# A minibinder against archaeal MoaE

The target is the archaeal molybdenum cofactor biosynthesis protein MoaE, or possibly one domain of it.

Target sequence: MIRVTKNDFSVEEELRHLKNPSVGGIVTFVGVVRAESEERLVDSMEIEVYPEMAEKQLQIIRGEAIKKFSVEEILIVHRYGDLMVGDNIVLIAVSARHRDSAFDACRYVIDELKKRVPIWKKEHTPTGACWVEVGRPDEN

Starting minibinder, 86 residues: QTVYEKVKDAVEEFLEENPDVEIDGELEAKEDEDGIRFLGPFFAVEDEDDEDIELNIIGKIYVNGEPAYLEVKVDKNGNITVEIVQ

This is the structural model for those sequences.
Amino acid sequence: MIRVTKNDFSVEEELRHLKNPSVGGIVTFVGVVRAESEERLVDSMEIEVYPEMAEKQLQIIRGEAIKKFSVEEILIVHRYGDLMVGDNIVLIAVSARHRDSAFDACRYVIDELKKRVPIWKKEHTPTGACWVEVGRPDEN
Amino acid sequence: QTVYEKVKDAVEEFLEENPDVEIDGELEAKEDEDGIRFLGPFFAVEDEDDEDIELNIIGKIYVNGEPAYLEVKVDKNGNITVEIVQ
Repeated sequence: MIRVTKNDFSVEEELRHLKNPSVGGIVTFVGVVRAESEERLVDSMEIEVYPEMAEKQLQIIRGEAIKKFSVEEILIVHRYGDLMVGDNIVLIAVSARHRDSAFDACRYVIDELKKRVPIWKKEHTPTGACWVEVGRPDEN
Repeated sequence: QTVYEKVKDAVEEFLEENPDVEIDGELEAKEDEDGIRFLGPFFAVEDEDDEDIELNIIGKIYVNGEPAYLEVKVDKNGNITVEIVQ
């Protein structure tokens, strides 16, 4: 289940899509807009996306993770547009029979998302705007 | 000359020939155990639909200040195409 959207989302509501009797665990990652990045105060974040390509790459990553870790379902919701400090950026939720698979798959998905998905983030600060460097390990 | 150096040269030549096109950052490449990706504003993406494409790279650009995308494709013969997508 993959969605690339300008709309805000509820983590609680999205997680209801993953529950069923065979699921023993759900592991989630929620990326949020921080108030401080690299010793700068952040006012807001602007996210640009190549929507069709981003969805295609997310589908590929999801398929890889399901096959590699044998998890039941992977939900990915990624926002774009203008976000404020504290807003949710991304939800990755993995349901599995066993928690180890869910943790491994969740880690795989976020790491691959940051490497492969054409999503650009710009942080607005009191002194100007900077694009966040793509692919850095400390990037949310 | 590596494929990634050839891509870098092709993009730089394209930008020289198209002064209305801007990118924010430098084209850099990094190789790890999972493959090779470009850093800065570029991503190496999978192209499942075209068997002749060995590398497909997407970059964020601006054309006269308006957002657009650059697609750079390398085929199995080493030919490089650079296109603007809006």

The target's site includes strand residues Glu48, Val49, Trp120 and Trp131, loop residues Tyr50, Val117, Pro118, Glu133 and Val134, and helical Met53, Gln57, Ile60, Lys115 and Arg116. All structures and binding effects described here come from computation, not laboratory tests. Mutations are always in the binder, and each mutant is compared with the parent sequence, the best design so far.

## 1. Position 56

For asparagine 56 to phenylalanine, predicted binding is higher. On binder strand 4, asparagine only grazes target Met53, whereas the ring packs against it. This nonpolar pairing probably outweighs a lost salt bridge between binder Asp49 and target Lys56. The mutant becomes the parent sequence.

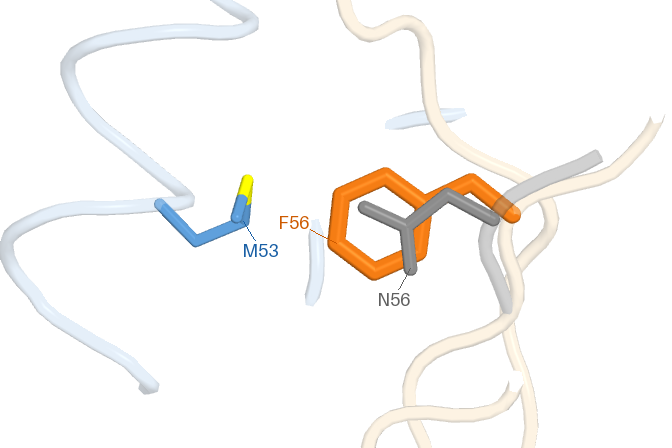
Asparagine 56 to phenylalanine beside target Met53, with the old side chain gray, the new orange and target residues blue. Here and below, any dashes link polar atoms that lie close in one sampled model; the description keeps to bonds found in a majority of the models.

## 2. Position 43

Phenylalanine 43 to lysine brings a predicted loss in complex formation. From strand 3, the ring lies along target Lys115 through Trp120 and reaches Val134. Lysine hydrogen-bonds to the backbone of target Val117 and Ile119 but covers less surface, apparently a poor trade here. The parent sequence stands.

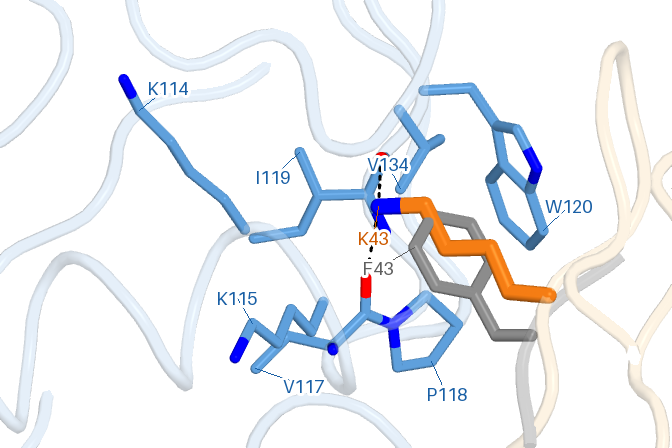
Phenylalanine 43 to lysine, with target Val117, Pro118, Ile119 and Trp120.

## 3. Position 43

With phenylalanine 43 to tyrosine, modelled binding is essentially unaffected. The ring keeps its packing and adds hydrogen bonds to the backbone of target Val117 and Ile119. These may only repay the cost of stripping water from the hydroxyl. Phenylalanine stays.

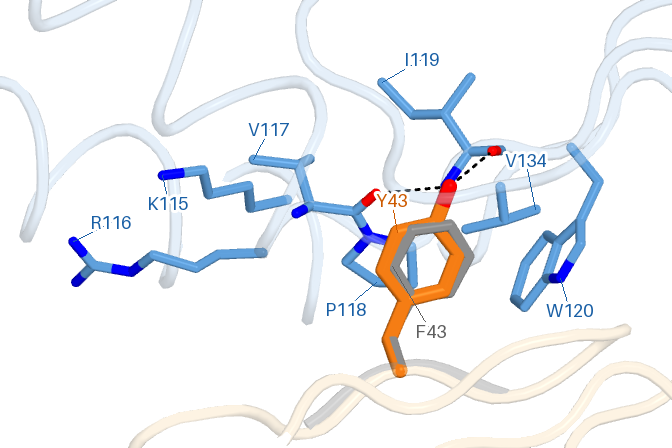
Phenylalanine 43 to tyrosine, with target Lys115 through Trp120.

## 4. Positions 39, 43, 58 and 71

Under leucine 39 to methionine, phenylalanine 43 to tyrosine, isoleucine 58 to valine and glutamate 71 to glutamine, predicted affinity holds about steady. Tyr43 behaves as before, and Met39 remains peripheral. Val58 trades target Trp120 for Pro118, while Gln71 preserves the hydrogen bond to target Tyr50. None is carried forward.

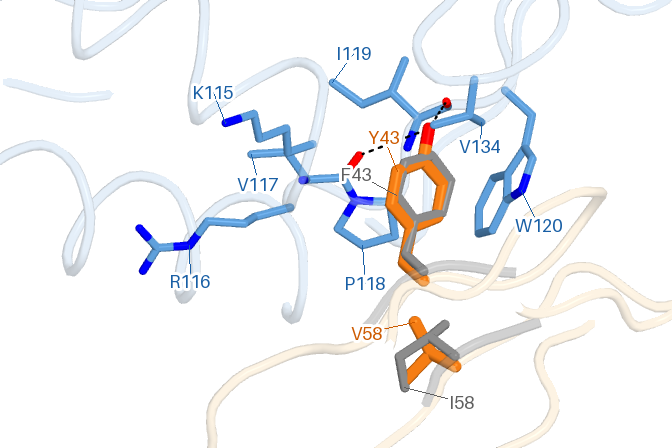
Phenylalanine 43 to tyrosine and isoleucine 58 to valine, with target Pro118 and Trp120.

## 5. Positions 48, 56 and 60

Should glutamate 48 to valine, phenylalanine 56 to isoleucine and lysine 60 to tyrosine be adopted, the target is expected to be held more weakly. Val48 leaves target Ile60, and Ile56 scarcely reaches target Met53. Tyr60 keeps lysine's partners, target Glu48, Trp120 and Trp131, but lacks its charge. Any of these could contribute, and all are dropped.

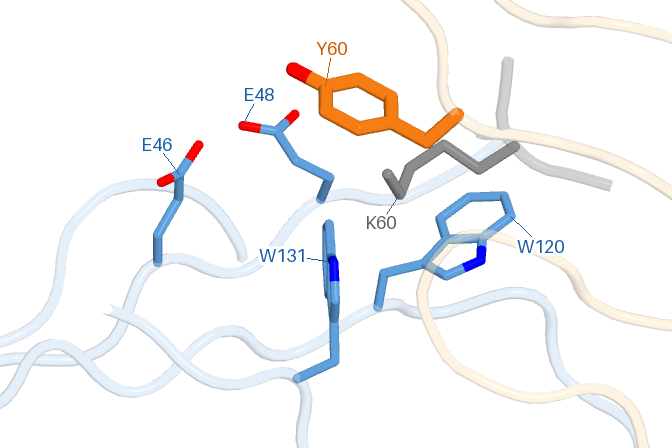
Lysine 60 to tyrosine, with target Glu48, Trp120 and Trp131.

## 6. Position 43

For phenylalanine 43 to glutamate, predicted binding is much lower. Packing shrinks to target Pro118 and Trp120. A carboxylate is costly to bury and cannot donate hydrogen bonds to backbone carbonyls, which may explain why it fares worse than lysine. It is rejected.

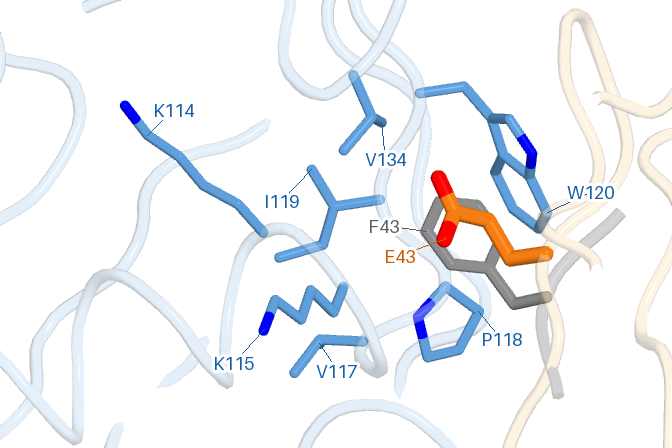
Phenylalanine 43 to glutamate, with target Val117, Pro118 and Trp120.

## 7. Positions 43, 46 and 60

Phenylalanine 43 to asparagine, glutamate 46 to phenylalanine and lysine 60 to valine together bring a large predicted loss. Short, polar Asn43 packs only on target Trp120. Phe46 retains the backbone hydrogen bond to target Gln57, and Val60 keeps lysine's neighbors. Reduced coverage at 43 is a plausible cause, though not isolated. The parent sequence remains.

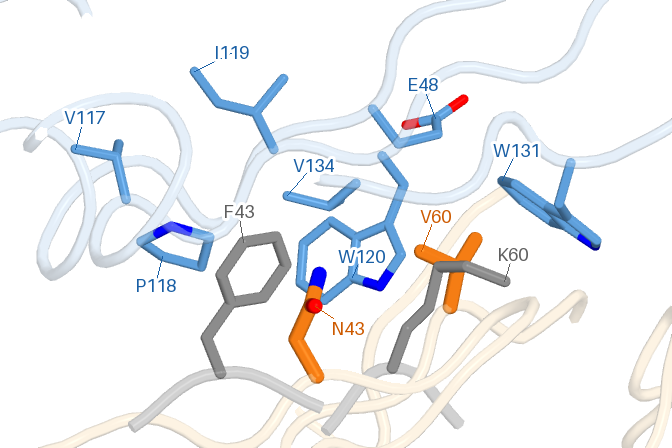
Phenylalanine 43 to asparagine and lysine 60 to valine, with target Trp120 and Trp131.

## 8. Positions 48, 59 and 60

With glutamate 48 to isoleucine, glycine 59 to lysine and lysine 60 to asparagine, modelled binding suffers greatly. No reliable complex emerges, so explanations are tentative. In the parent sequence, Gly59 sits near target Trp120, where a long side chain might crowd the interface, and asparagine lacks the reach of Lys60. The mutant is discarded.

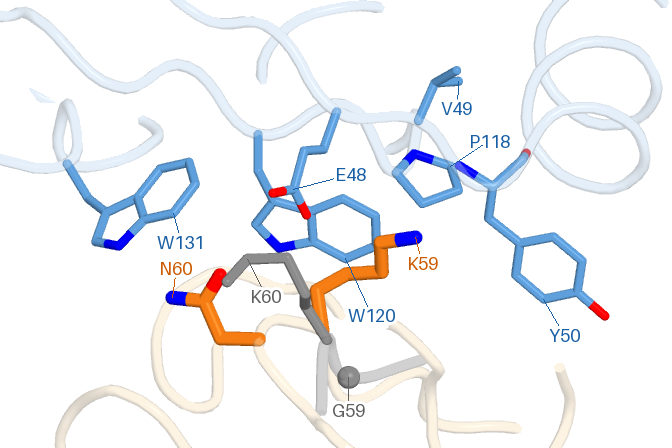
Lysine 60 to asparagine and glycine 59 to lysine, laid onto the parent sequence's pose near target Glu48, Trp120 and Trp131.

## 9. Positions 39, 40, 45 and 62

Under leucine 39 to lysine, glycine 40 to glutamate, valine 45 to proline and tyrosine 62 to methionine, predicted affinity goes down sharply. The binder's placement becomes uncertain. Glutamate might not fit where Gly40 skirts target Trp120 and Val134, and proline could distort the loop by target Gln57. Nothing is kept.

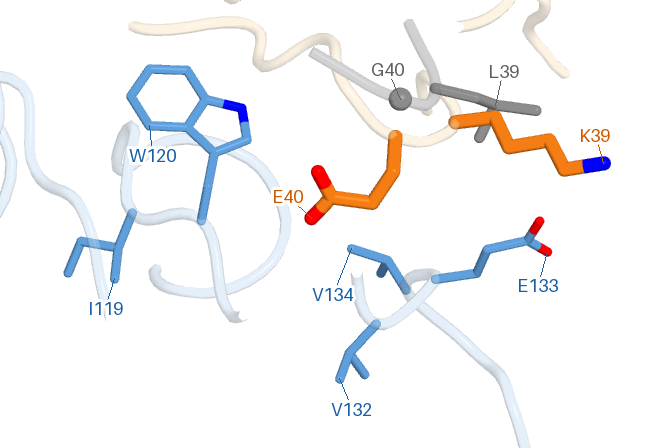
Leucine 39 to lysine and glycine 40 to glutamate, with target Trp120, Glu133 and Val134.

## 10. Positions 24, 43, 47 and 48

Should aspartate 24 to tyrosine, phenylalanine 43 to tryptophan, aspartate 47 to serine and glutamate 48 to glutamine be adopted, the target is expected to be held far more weakly. There is no dependable pose to interpret. Tryptophan may be too bulky, or Asp24's hydrogen bond to target Trp131 may be missed. The parent sequence stands.

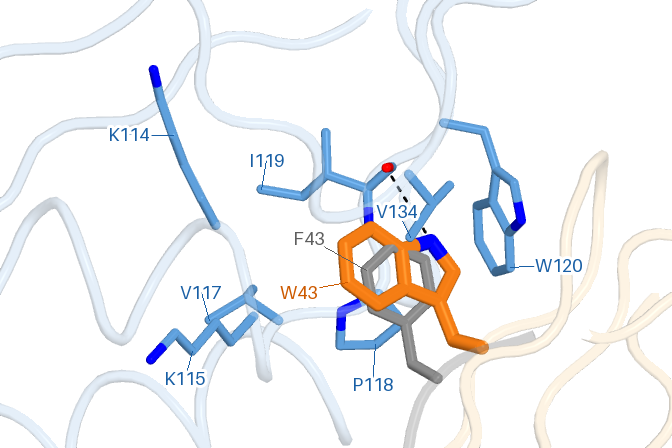
Phenylalanine 43 to tryptophan, with target Val117 through Trp120.

## 11. Positions 45, 46 and 62

For valine 45 to glutamate, glutamate 46 to asparagine and tyrosine 62 to asparagine, predicted binding is lower. Glu45 replaces packing on target Gln57 with a hydrogen bond, while Asn46 loses its backbone bond to that residue. Asn62 makes no lasting contact, and binder Glu48 leaves target Ile60. The loop seems less well seated, and the mutations are dropped.

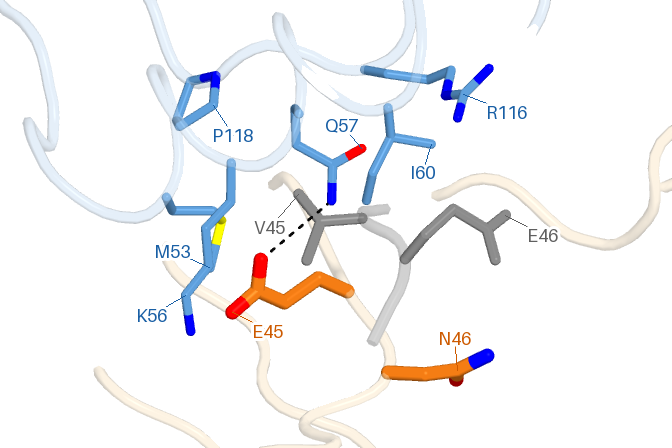
Valine 45 to glutamate and glutamate 46 to asparagine, with target Gln57 and Ile60.

## 12. Position 39

Leucine 39 to valine makes no appreciable difference to predicted complex formation. This loop leucine only brushes target Val134, so shortening it probably sacrifices little. Leucine stays.

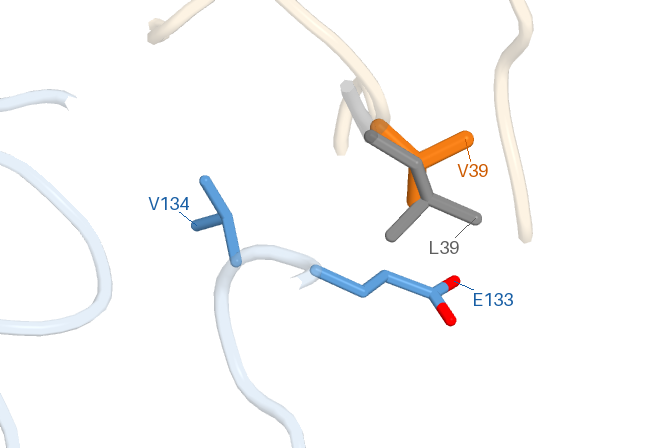
Leucine 39 to valine, with target Glu133 and Val134.

## 13. Positions 45, 46 and 60

With valine 45 to threonine, glutamate 46 to aspartate and lysine 60 to alanine, modelled binding suffers severely. The complex cannot be placed with confidence. Alanine would leave target Trp120 and Trp131 less covered, but the loop changes near target Gln57 could also matter. None is retained.

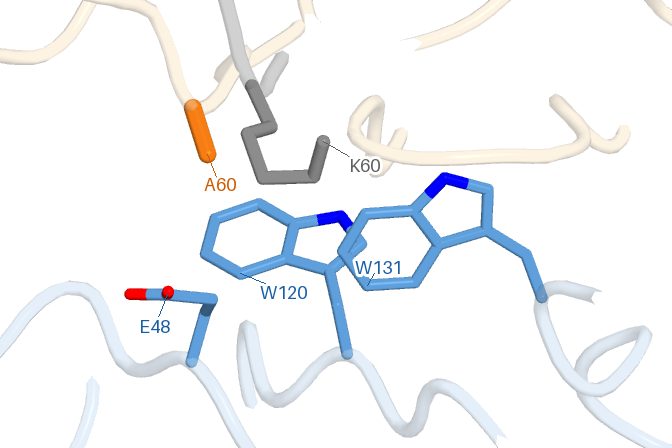
Lysine 60 to alanine, with target Glu48, Trp120 and Trp131.

## 14. Positions 43, 46, 57 and 60

Under phenylalanine 43 to lysine, glutamate 46 to leucine, isoleucine 57 to valine and lysine 60 to arginine, predicted affinity goes up. Lys43 hydrogen-bonds to the backbone of target Lys114, Val117 and Ile119. Leu46 adds packing on target Ile60, while Val57 makes no steady contact. Arg60 lies against target Trp120 and Trp131, a natural setting for a flat, cationic guanidinium group. Binder Gly40 gains backbone hydrogen bonds to target Trp120 and Glu133.

Because Lys43 alone was unfavorable, the gain presumably depends on its companions. All four enter the parent sequence.

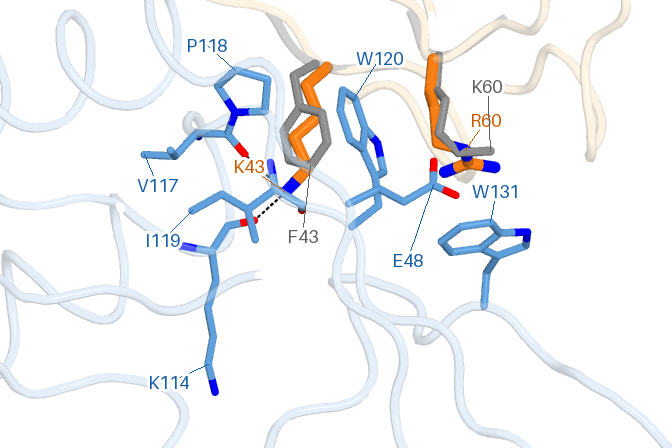
Phenylalanine 43 to lysine and lysine 60 to arginine, with target Val117, Ile119, Trp120 and Trp131.

## 15. Positions 44, 60 and 62

Should alanine 44 to lysine, arginine 60 to glutamine and tyrosine 62 to asparagine be adopted, the target is expected to be held more weakly. Lys44 stays marginal, and Gln60 still touches the target's tryptophans but without a charge. Asn62 loses tyrosine's packing and hydrogen bond with target Glu48, and binder Gly40 loses its bond to target Trp120. The mutant is set aside.

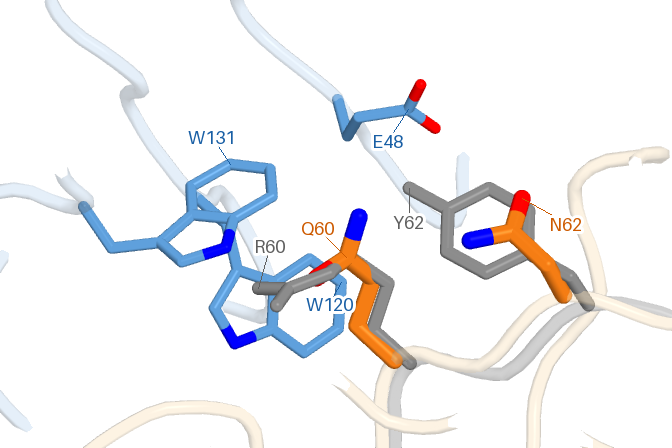
Arginine 60 to glutamine and tyrosine 62 to asparagine, with target Glu48, Trp120 and Trp131.

## 16. Positions 43, 60 and 69

For lysine 43 to phenylalanine, arginine 60 to proline and tyrosine 69 to phenylalanine, predicted binding is much lower. Phe43 recovers broad packing, but proline suits a strand poorly. On strand 5, Phe69 loses tyrosine's hydrogen bond to the target Val49 backbone and packs only on target Tyr50. Binder Gly40's hydrogen bonds also vanish. The parent sequence remains.

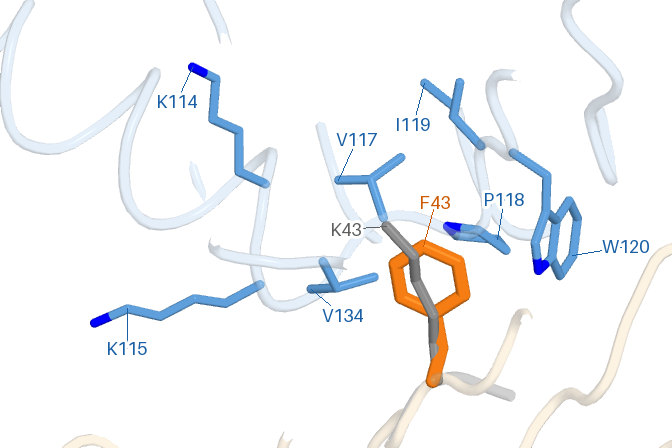
Lysine 43 to phenylalanine, with target Lys115, Val117, Pro118 and Trp120.

## 17. Positions 24, 37, 39 and 60

Aspartate 24 to glutamine, arginine 37 to glutamate, leucine 39 to phenylalanine and arginine 60 to methionine together bring a predicted loss. Gln24 packs on target Trp131 instead of hydrogen-bonding, Glu37 is peripheral, and Phe39 reaches target Arg136 and Pro137. Met60 still covers the tryptophans, but binder Gly40 and Tyr62 lose their hydrogen bonds. The added packing apparently cannot compensate, and nothing is kept.

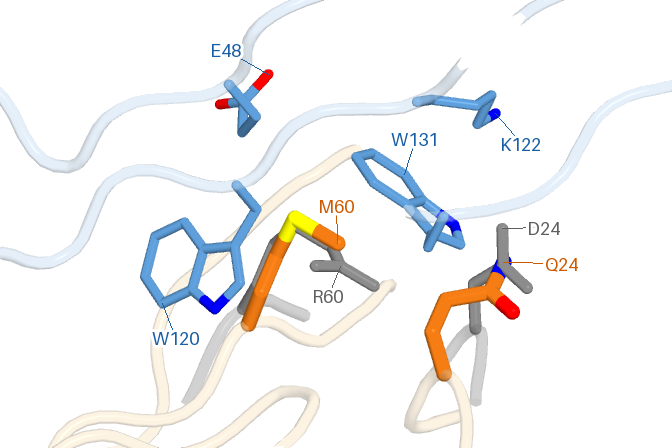
Arginine 60 to methionine and aspartate 24 to glutamine, with target Trp120 and Trp131.

## 18. Positions 27, 39 and 44

With leucine 27 to isoleucine, leucine 39 to histidine and alanine 44 to glutamine, modelled binding improves. Ile27 has no steady target contact, His39 brushes target Glu133 and Val134, and Gln44 grazes target Lys115 and Arg116. These contacts do not explain the gain. The mutant becomes the parent sequence.

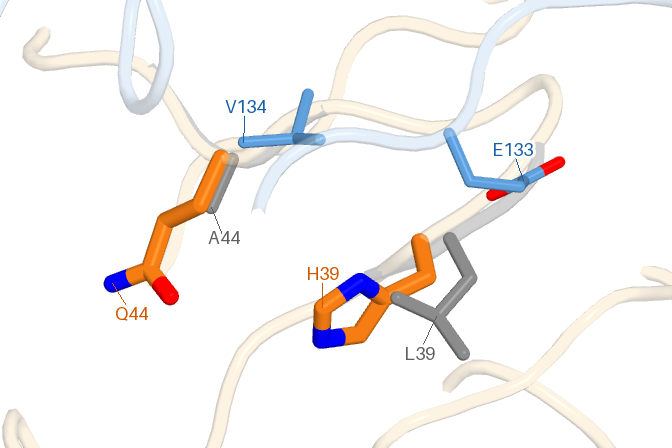
Alanine 44 to glutamine and leucine 39 to histidine, with target Glu133 and Val134.

## 19. Positions 42, 43 and 46

Under phenylalanine 42 to leucine, lysine 43 to isoleucine and leucine 46 to glutamate, predicted affinity goes up. Leu42 gives up a faint contact with target Trp120. Ile43 exchanges lysine's hydrogen bonds for packing on target Lys115 through Pro118 and Trp120, and its branched shape suits a strand. Glu46 leaves target Ile60 but keeps its backbone bond to Gln57. Binder Lys30 gains a salt bridge to target Glu133, and binder Ile58 packs on target Trp120. No single mutation can be credited, and all are kept.

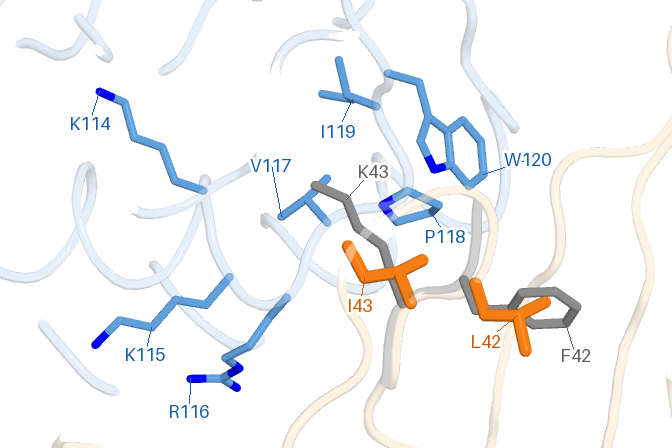
Lysine 43 to isoleucine and phenylalanine 42 to leucine, with target Lys115 through Trp120.

## What this target wants from a binder

Mutant 19 is the best design overall, with a confidently modelled interface and far better predicted binding than the start.

Final sequence: QTVYEKVKDAVEEFLEENPDVEIDGEIEAKEDEDGIRFHGPLIQVEDEDDEDIELFVIGRIYVNGEPAYLEVKVDKNGNITVEIVQ

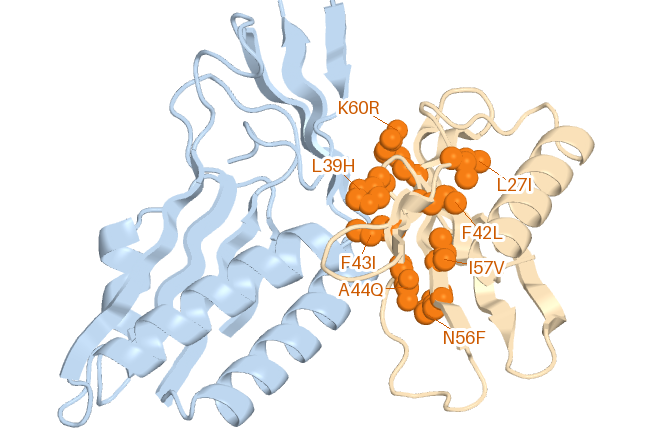
The final complex, with the target pale blue, the binder pale orange and side chains that differ from the start as orange spheres.

The predictions favor nonpolar coverage of target Lys115 through Trp120 from binder position 43, by isoleucine, phenylalanine or tyrosine, with lysine succeeding only in combination. They favor phenylalanine at 56 against target Met53. They also favor lysine or arginine at 60 against target Trp120 and Trp131, although that position was never changed alone.

Around this core, the best design retains binder Ile58 on target Tyr50, Met53 and Trp120, and binder Val45 and the backbone of 46 on target Gln57. Its hydrogen bonds link binder Asp24, Gly40, Tyr62, Tyr69 and Glu71 to target Trp131, Trp120, Glu48, Val49 and Tyr50, respectively.

The clearest thing to avoid is glutamate at 43. On weaker evidence from combined mutations, the predictions also disfavor asparagine or tryptophan at 43, uncharged residues at 60, large side chains replacing glycines 40 and 59, and loss of the tyrosines at 62 and 69.